Q: What surface of the target does this nanobody cover? The target is a bacterial carrier domain-containing protein, possibly just one domain of it.

Target: MNDLRQKITVQFHETLDATDSKLLVDELKDDTVLLDSGLDSLGFAILVARLEEELEFDPFVEMEDAVYPVTFGDFIAIYERREAQE

Starting nanobody: QVQLVESGGGLVQPGGSLRLSCAASGSGSMFLLMGWYRQAPGEQRESVASMDMFGKTDYADSVKGRFTISRDNAKNTVALQMNSLKPEDTAVYYCHARNLLRPSLPDYWGQGTQVTVSS

This is the structural model for those sequences.
Amino acid sequence: MNDLRQKITVQFHETLDATDSKLLVDELKDDTVLLDSGLDSLGFAILVARLEEELEFDPFVEMEDAVYPVTFGDFIAIYERREAQE
Amino acid sequence: QVQLVESGGGLVQPGGSLRLSCAASGSGSMFLLMGWYRQAPGEQRESVASMDMFGKTDYADSVKGRFTISRDNAKNTVALQMNSLKPEDTAVYYCHARNLLRPSLPDYWGQGTQVTVSS
Repeated sequence: MNDLRQKITVQFHETLDATDSKLLVDELKDDTVLLDSGLDSLGFAILVARLEEELEFDPFVEMEDAVYPVTFGDFIAIYERREAQE
Repeated sequence: QVQLVESGGGLVQPGGSLRLSCAASGSGSMFLLMGWYRQAPGEQRESVASMDMFGKTDYADSVKGRFTISRDNAKNTVALQMNSLKPEDTAVYYCHARNLLRPSLPDYWGQGTQVTVSS
């Protein structure tokens, strides 16, 4: 598990706790569909904001074309792609 | 330089249908919330329908059961199917997008498309 992936995973769980949401699957995995995870759109916004504070970039604002992640793995990949550009 | 481009407005008889479409493009054009507002002459702009990125919808009471919002995240579009149109639905309809990720970022609006319901 790389440092970025671990930061994202930890922040995902912390965001669920902060929004009184529950993880709706036994374990958060790359193939977990975000719709089915327990994260709602407010939670998504809070998660991205918290990750920007920690990572000092926000790939969703920087994207030239919108890419909406479907799975947790898609979400991580967006951050990994952006970090690789540095 | 987000752009929202509406289409689909027009003149229709009461009881008729129209479908509005809005395409979003440009840097930073990922939106948690997209939807439609409308404004009739002399009235305040009001929310009609919205859909978040996960498909959760919200409708004004006056359009529930008649209007259906949909999103295509792959094409970054939002659409409004308007059925059983009434004269009171006559207004300029505006595509609206909100980026909730950054509260300091502005809401984005299309240029508006006229919908006229008249016999």

A: It covers a largely hydrophobic patch of helices and loops, including target F44, A45, V48, F60 and Y68, with acidic residues alongside. The binder's CDR1 runs along target F60 to Y68, CDR2 covers the area around L35 and S41, and CDR3 reaches E52 and D58. All structures and binding outcomes here are computed estimates, not measurements.

Q: What does the binder replacement L32F do?

A: Predicted affinity decreases sharply. In CDR1, L32 rests against target F44 and A45, whereas the variant cannot be placed reliably. A rigid ring may be too bulky beside that helix.

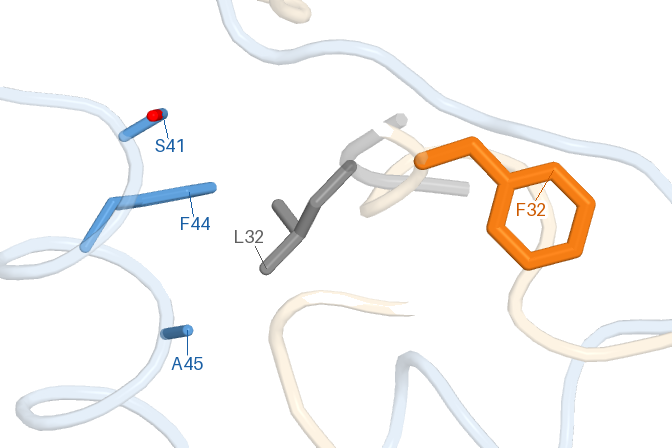
L32F near target S41, F44 and A45, with the old side chain gray, the new one orange and target residues blue. Each close-up shows one of several predicted models, with close polar atoms joined by dashes; the description keeps to bonds found in a majority of the models.

Q: And S29I, in the same loop?

A: It is strongly disfavored by the calculation. Binder S29 only grazes target A66 and Y68, and isoleucine yields no dependable binding arrangement. Such light contacts do not explain the loss.

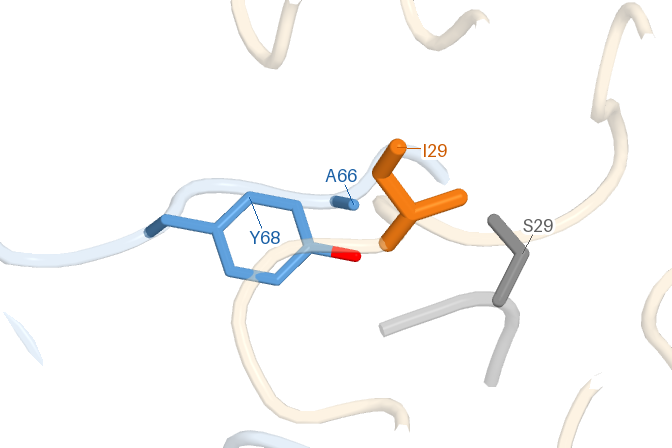
S29I laid onto the earlier design's pose, beside target A66 and Y68.

Q: How does G28R fare?

A: It comes out behind in the prediction. The glycine makes backbone hydrogen bonds with target V61 and M63; arginine instead lies against E64. Binder R102 also loses its salt bridges to target E52 and D58, and binder L32 leaves A45. Glycine's flexibility probably permits the close backbone pairing.

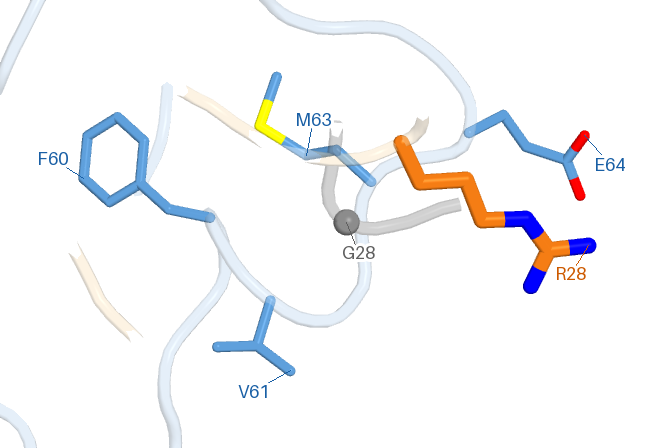
G28R with target F60, V61, M63 and E64.

Q: What about F54N together with L100A?

A: The modelled interface deteriorates badly, leaving no trustworthy pose. In CDR2, F54 nestles among target L34, L35, D40, S41 and F44, while L100 in CDR3 just brushes A45. Both replacements remove hydrophobic surface, but their effects cannot be separated.

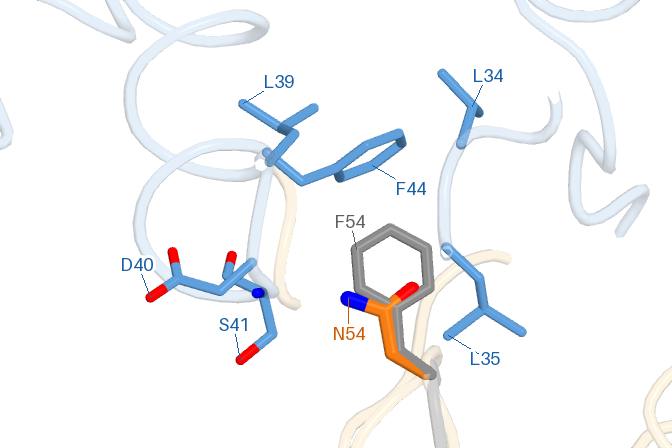
F54N superimposed on the earlier design's pose, among target L34, L35, D40, S41 and F44.

Q: And L100I by itself?

A: It falls far behind in the prediction. Leucine's marginal contact with target A45 gives way to an uncertain placement of the whole binder. Branching nearer the backbone might disturb CDR3, but the contacts offer no explanation.

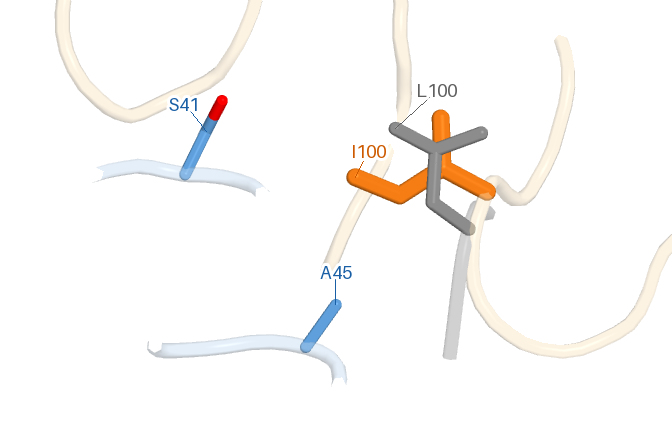
L100I near target S41 and A45.

Q: What happens with S27M in CDR1?

A: There is a large decrease in predicted affinity. The serine hydrogen-bonds to the backbone of target M63. Methionine has no hydroxyl to do this, which may be why no convincing complex emerges.

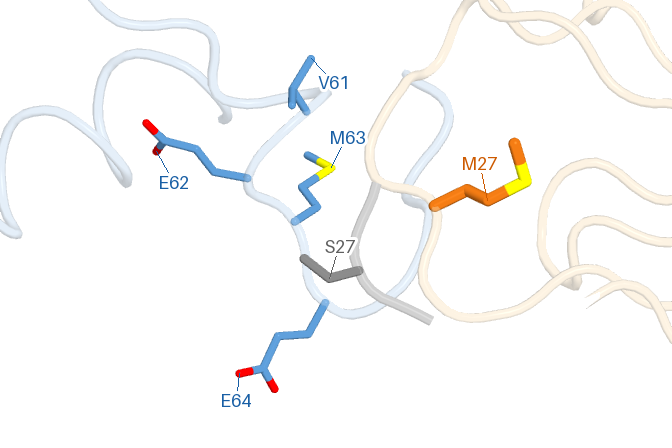
S27M overlaid on the earlier design's pose, beside target V61, E62, M63 and E64.

Q: And S27Y?

A: The calculation heavily disfavors it, again without a reliable pose. Tyrosine has a hydroxyl, but its long, rigid ring probably cannot position it for serine's bond to target M63.

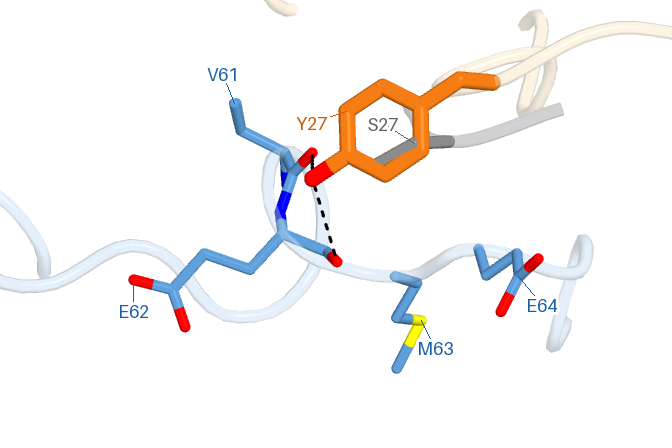
S27Y with target V61, E62, M63 and E64.

Q: What about S27R?

A: Predicted affinity increases, making this the best design so far. Arginine trades the bond to target M63 for a hydrogen bond to the E62 backbone and a salt bridge with E64, although binder G28 also loses its bond to M63. Since methionine and tyrosine fare poorly, positive charge near this acidic stretch seems more useful than size alone.

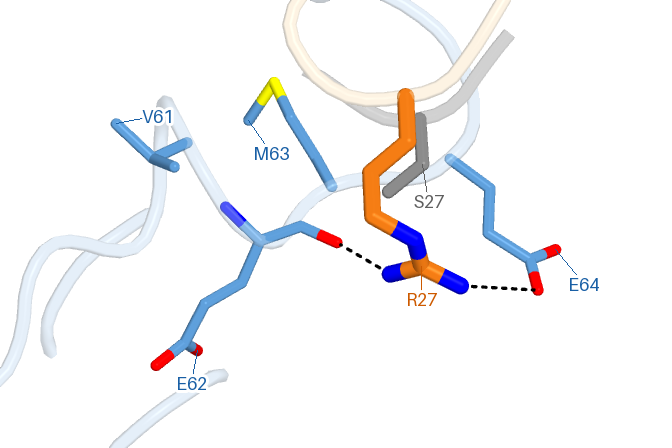
S27R with target V61, E62, M63 and E64.

Q: With R27 kept, what does M30F do?

A: The modelled interface improves, and F30 is carried forward too. Phenylalanine keeps methionine's contacts with target F44, F60 and Y68 and adds V67, while binder framework residue N76 settles against Y68. A flat ring plausibly fills this aromatic surface more fully.

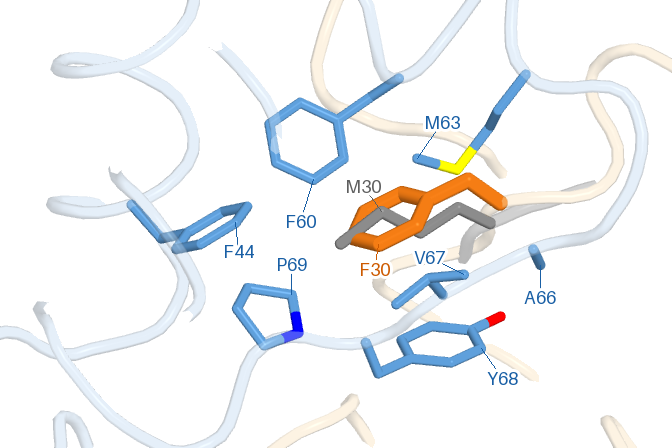
M30F among target F44, F60, V67 and Y68.

Q: How does R27H combined with F54S compare?

A: It lands far behind the best design so far in the prediction, with no credible pose. In that design, binder R27 only skims target V61 to E64, while F54 still sits in its pocket by target L34, L35 and F44. Histidine gives up most of the charge and serine gives up the ring; either or both could be responsible.

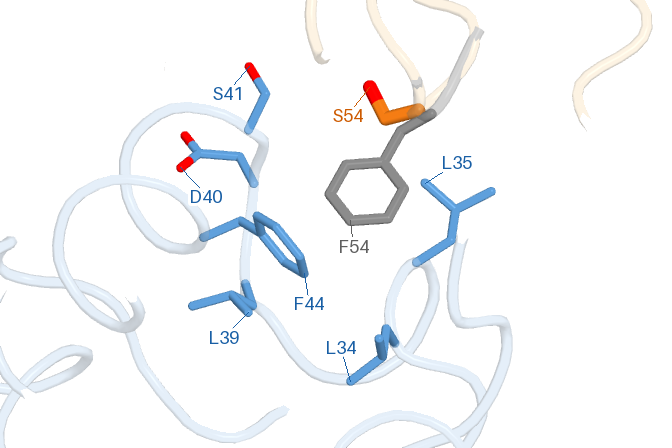
F54S laid onto the earlier design's pose, among target L34, L35, D40, S41 and F44.

Q: What does L101F change in CDR3?

A: Predicted affinity is essentially unchanged, so leucine stays. Both side chains contact target F44, A45, V48 and F60, suggesting that either hydrophobic shape serves. Binder R27 gains contact with target E64, and binder F30 with P69, without clear benefit.

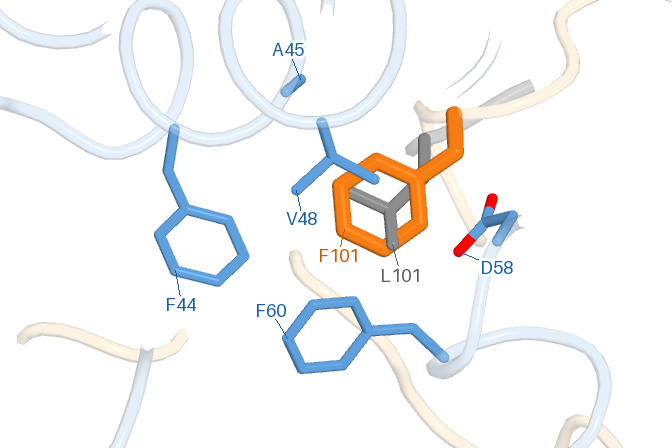
L101F beside target F44, A45, V48 and F60.

Q: And M53F in CDR2?

A: This variant is disfavored by the calculation. The ring retains methionine's contacts with target F44 and Y68 and adds P69, while binder F54 reaches target L39. Added contacts do not explain a loss, though flexible methionine may fit with less strain.

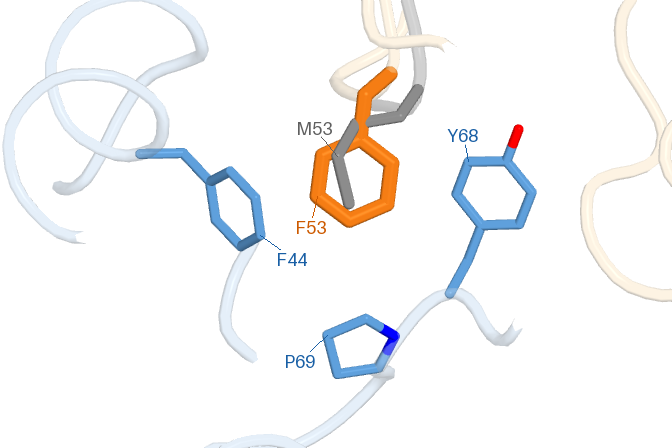
M53F with target F44, Y68 and P69.

Q: What happens with F54L?

A: Predicted affinity decreases steeply. Leucine still meets target L35 and D40 but loses L34, S41 and F44. Hydrophobicity alone seems insufficient; the pocket apparently suits phenylalanine's particular shape.

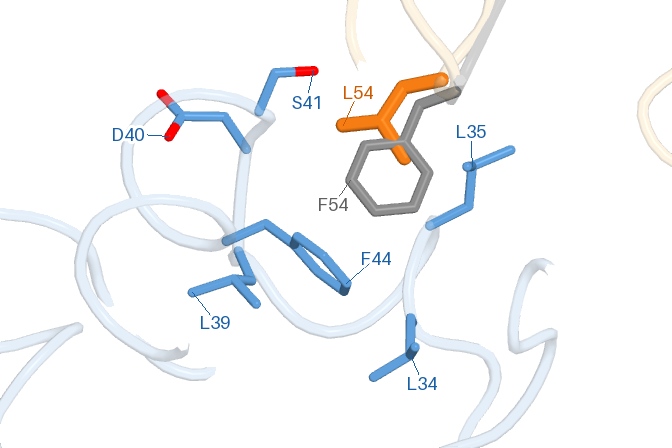
F54L among target L34, L35, D40, S41 and F44.

Q: And F54Y?

A: The modelled interface deteriorates, though less than with leucine. Tyrosine likewise keeps only target L35 and D40. Its hydroxyl may be hard to accommodate, displacing the ring.

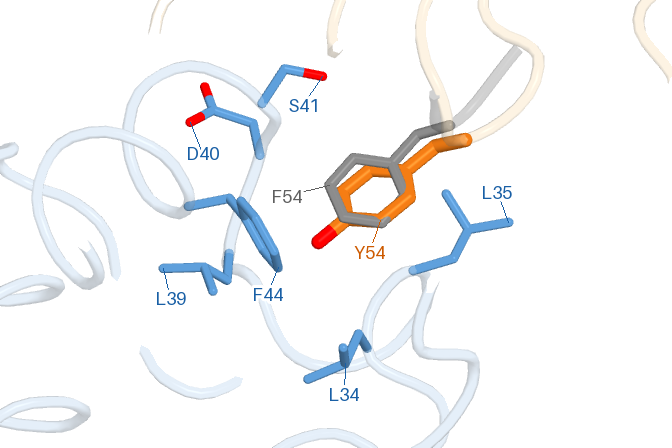
F54Y among target L34, L35, D40, S41 and F44.

Q: Back in CDR1, how does S29W do?

A: The calculation strongly disfavors it. Where serine brushes target A66 and Y68, tryptophan brushes F60 and Y68. Binder F31 gains contact with target V48 and F60 but loses its backbone hydrogen bond to Y68, and binder L32 and F54 lose target F44 and L34, respectively. Together with S29I, this suggests that bulk here distorts the loop.

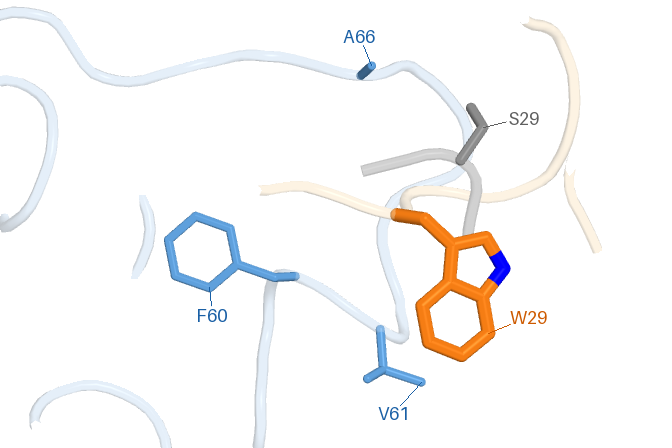
S29W near target F60, V61 and A66.

Q: What about D52Y with L100Y?

A: The pair comes out ahead in the prediction, and both join the best design so far. In CDR2, Y52 gives up aspartate's hydrogen bond to target S41 but lies against S41 and L42. Where leucine hardly reaches target A45, binder Y100 spreads across A45, V48, D58 and V61 and hydrogen-bonds to D58.

Elsewhere, binder F54 gains a backbone hydrogen bond to target S41, and binder R27 and N99 meet target E64 and V61, respectively. Packing is lost between binder L32 and target F44, N76 and Y68, and L101 and A45. Broader coverage and one less negative charge near an acidic target may both help, but neither replacement can be credited alone.

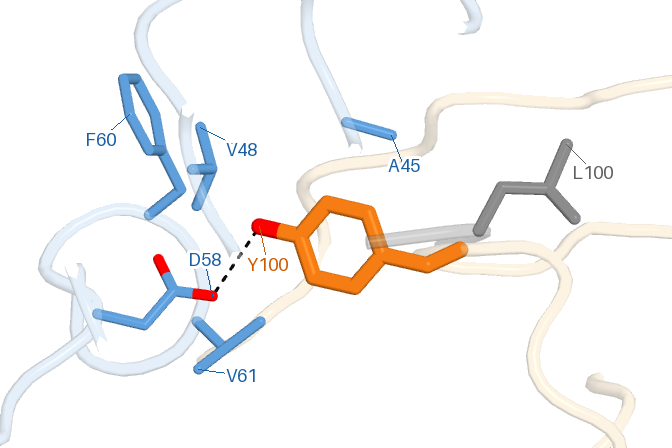
L100Y with target A45, V48, D58, F60 and V61.

Q: On that background, what do G28R and F54Y do together?

A: Predicted affinity decreases. Binder R28 loses glycine's backbone bond to target M63 and only grazes V61 and M63. Binder Y54 keeps target L34, L35, F44 and the bond to S41, and hydrogen-bonds to the P69 backbone, but no longer packs against D40 or S41. Binder F30 gains target A66, while binder N99 and Y100 lose packing with V61 and D58, respectively. Each replacement is also disfavored alone in earlier designs, so both may contribute.

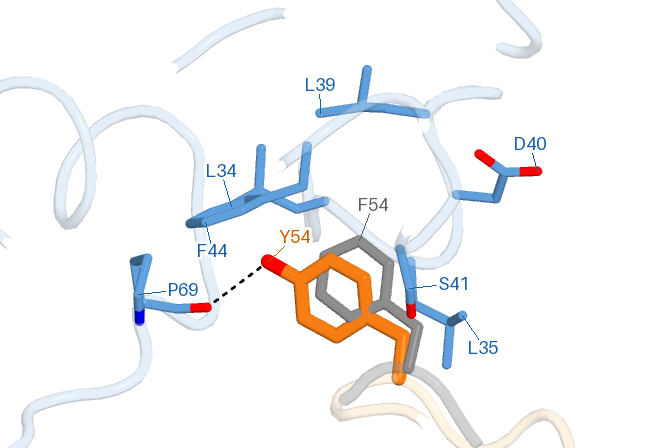
F54Y among target L34, L35, S41, F44 and P69.

Q: Which design is best overall?

A: The one carrying S27R, M30F, D52Y and L100Y. It comes out far ahead of the start in the prediction, with a confidently modelled interface.

Its sequence: QVQLVESGGGLVQPGGSLRLSCAASGRGSFFLLMGWYRQAPGEQRESVASMYMFGKTDYADSVKGRFTISRDNAKNTVALQMNSLKPEDTAVYYCHARNYLRPSLPDYWGQGTQVTVSS

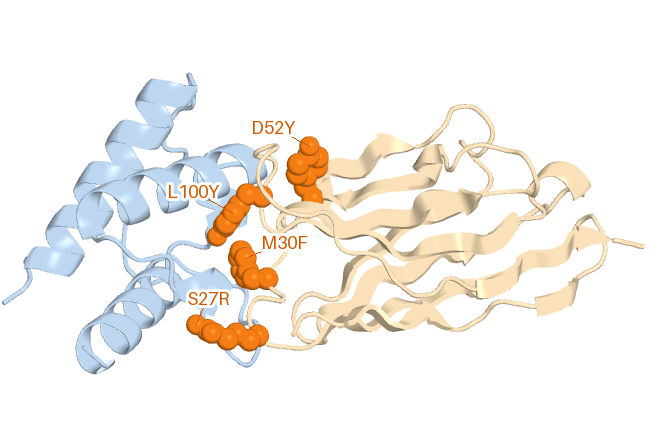
The whole final complex, with the target pale blue, the binder pale orange and side chains that differ from the start as orange spheres.

Q: What does this target want from a binder?

A: The predictions favor well-fitted aromatic packing with polar contacts alongside. Binder F30 covers target F44, F60, V67 and Y68, and binder F54 fills the pocket by L34 and L35. Tyrosines at binder positions 52 and 100 are favored as a pair, reaching target L42 and the surface by V48 and D58. Arginine at 27 suits target E62 and E64, though its salt bridge does not persist. Target Y68 is also held by hydrogen bonds from the binder's F31 backbone and framework R71 and N76, none of which is varied.

The calculation prefers keeping the binder's small G28 and S29 and its non-aromatic, hydrophobic L32 and M53, while position 101 tolerates leucine or phenylalanine in the design where they are compared. It disfavors bulk at 28 and 29, phenylalanine at 32 or 53, methionine or tyrosine at 27, isoleucine at 100, and even close substitutes for F54.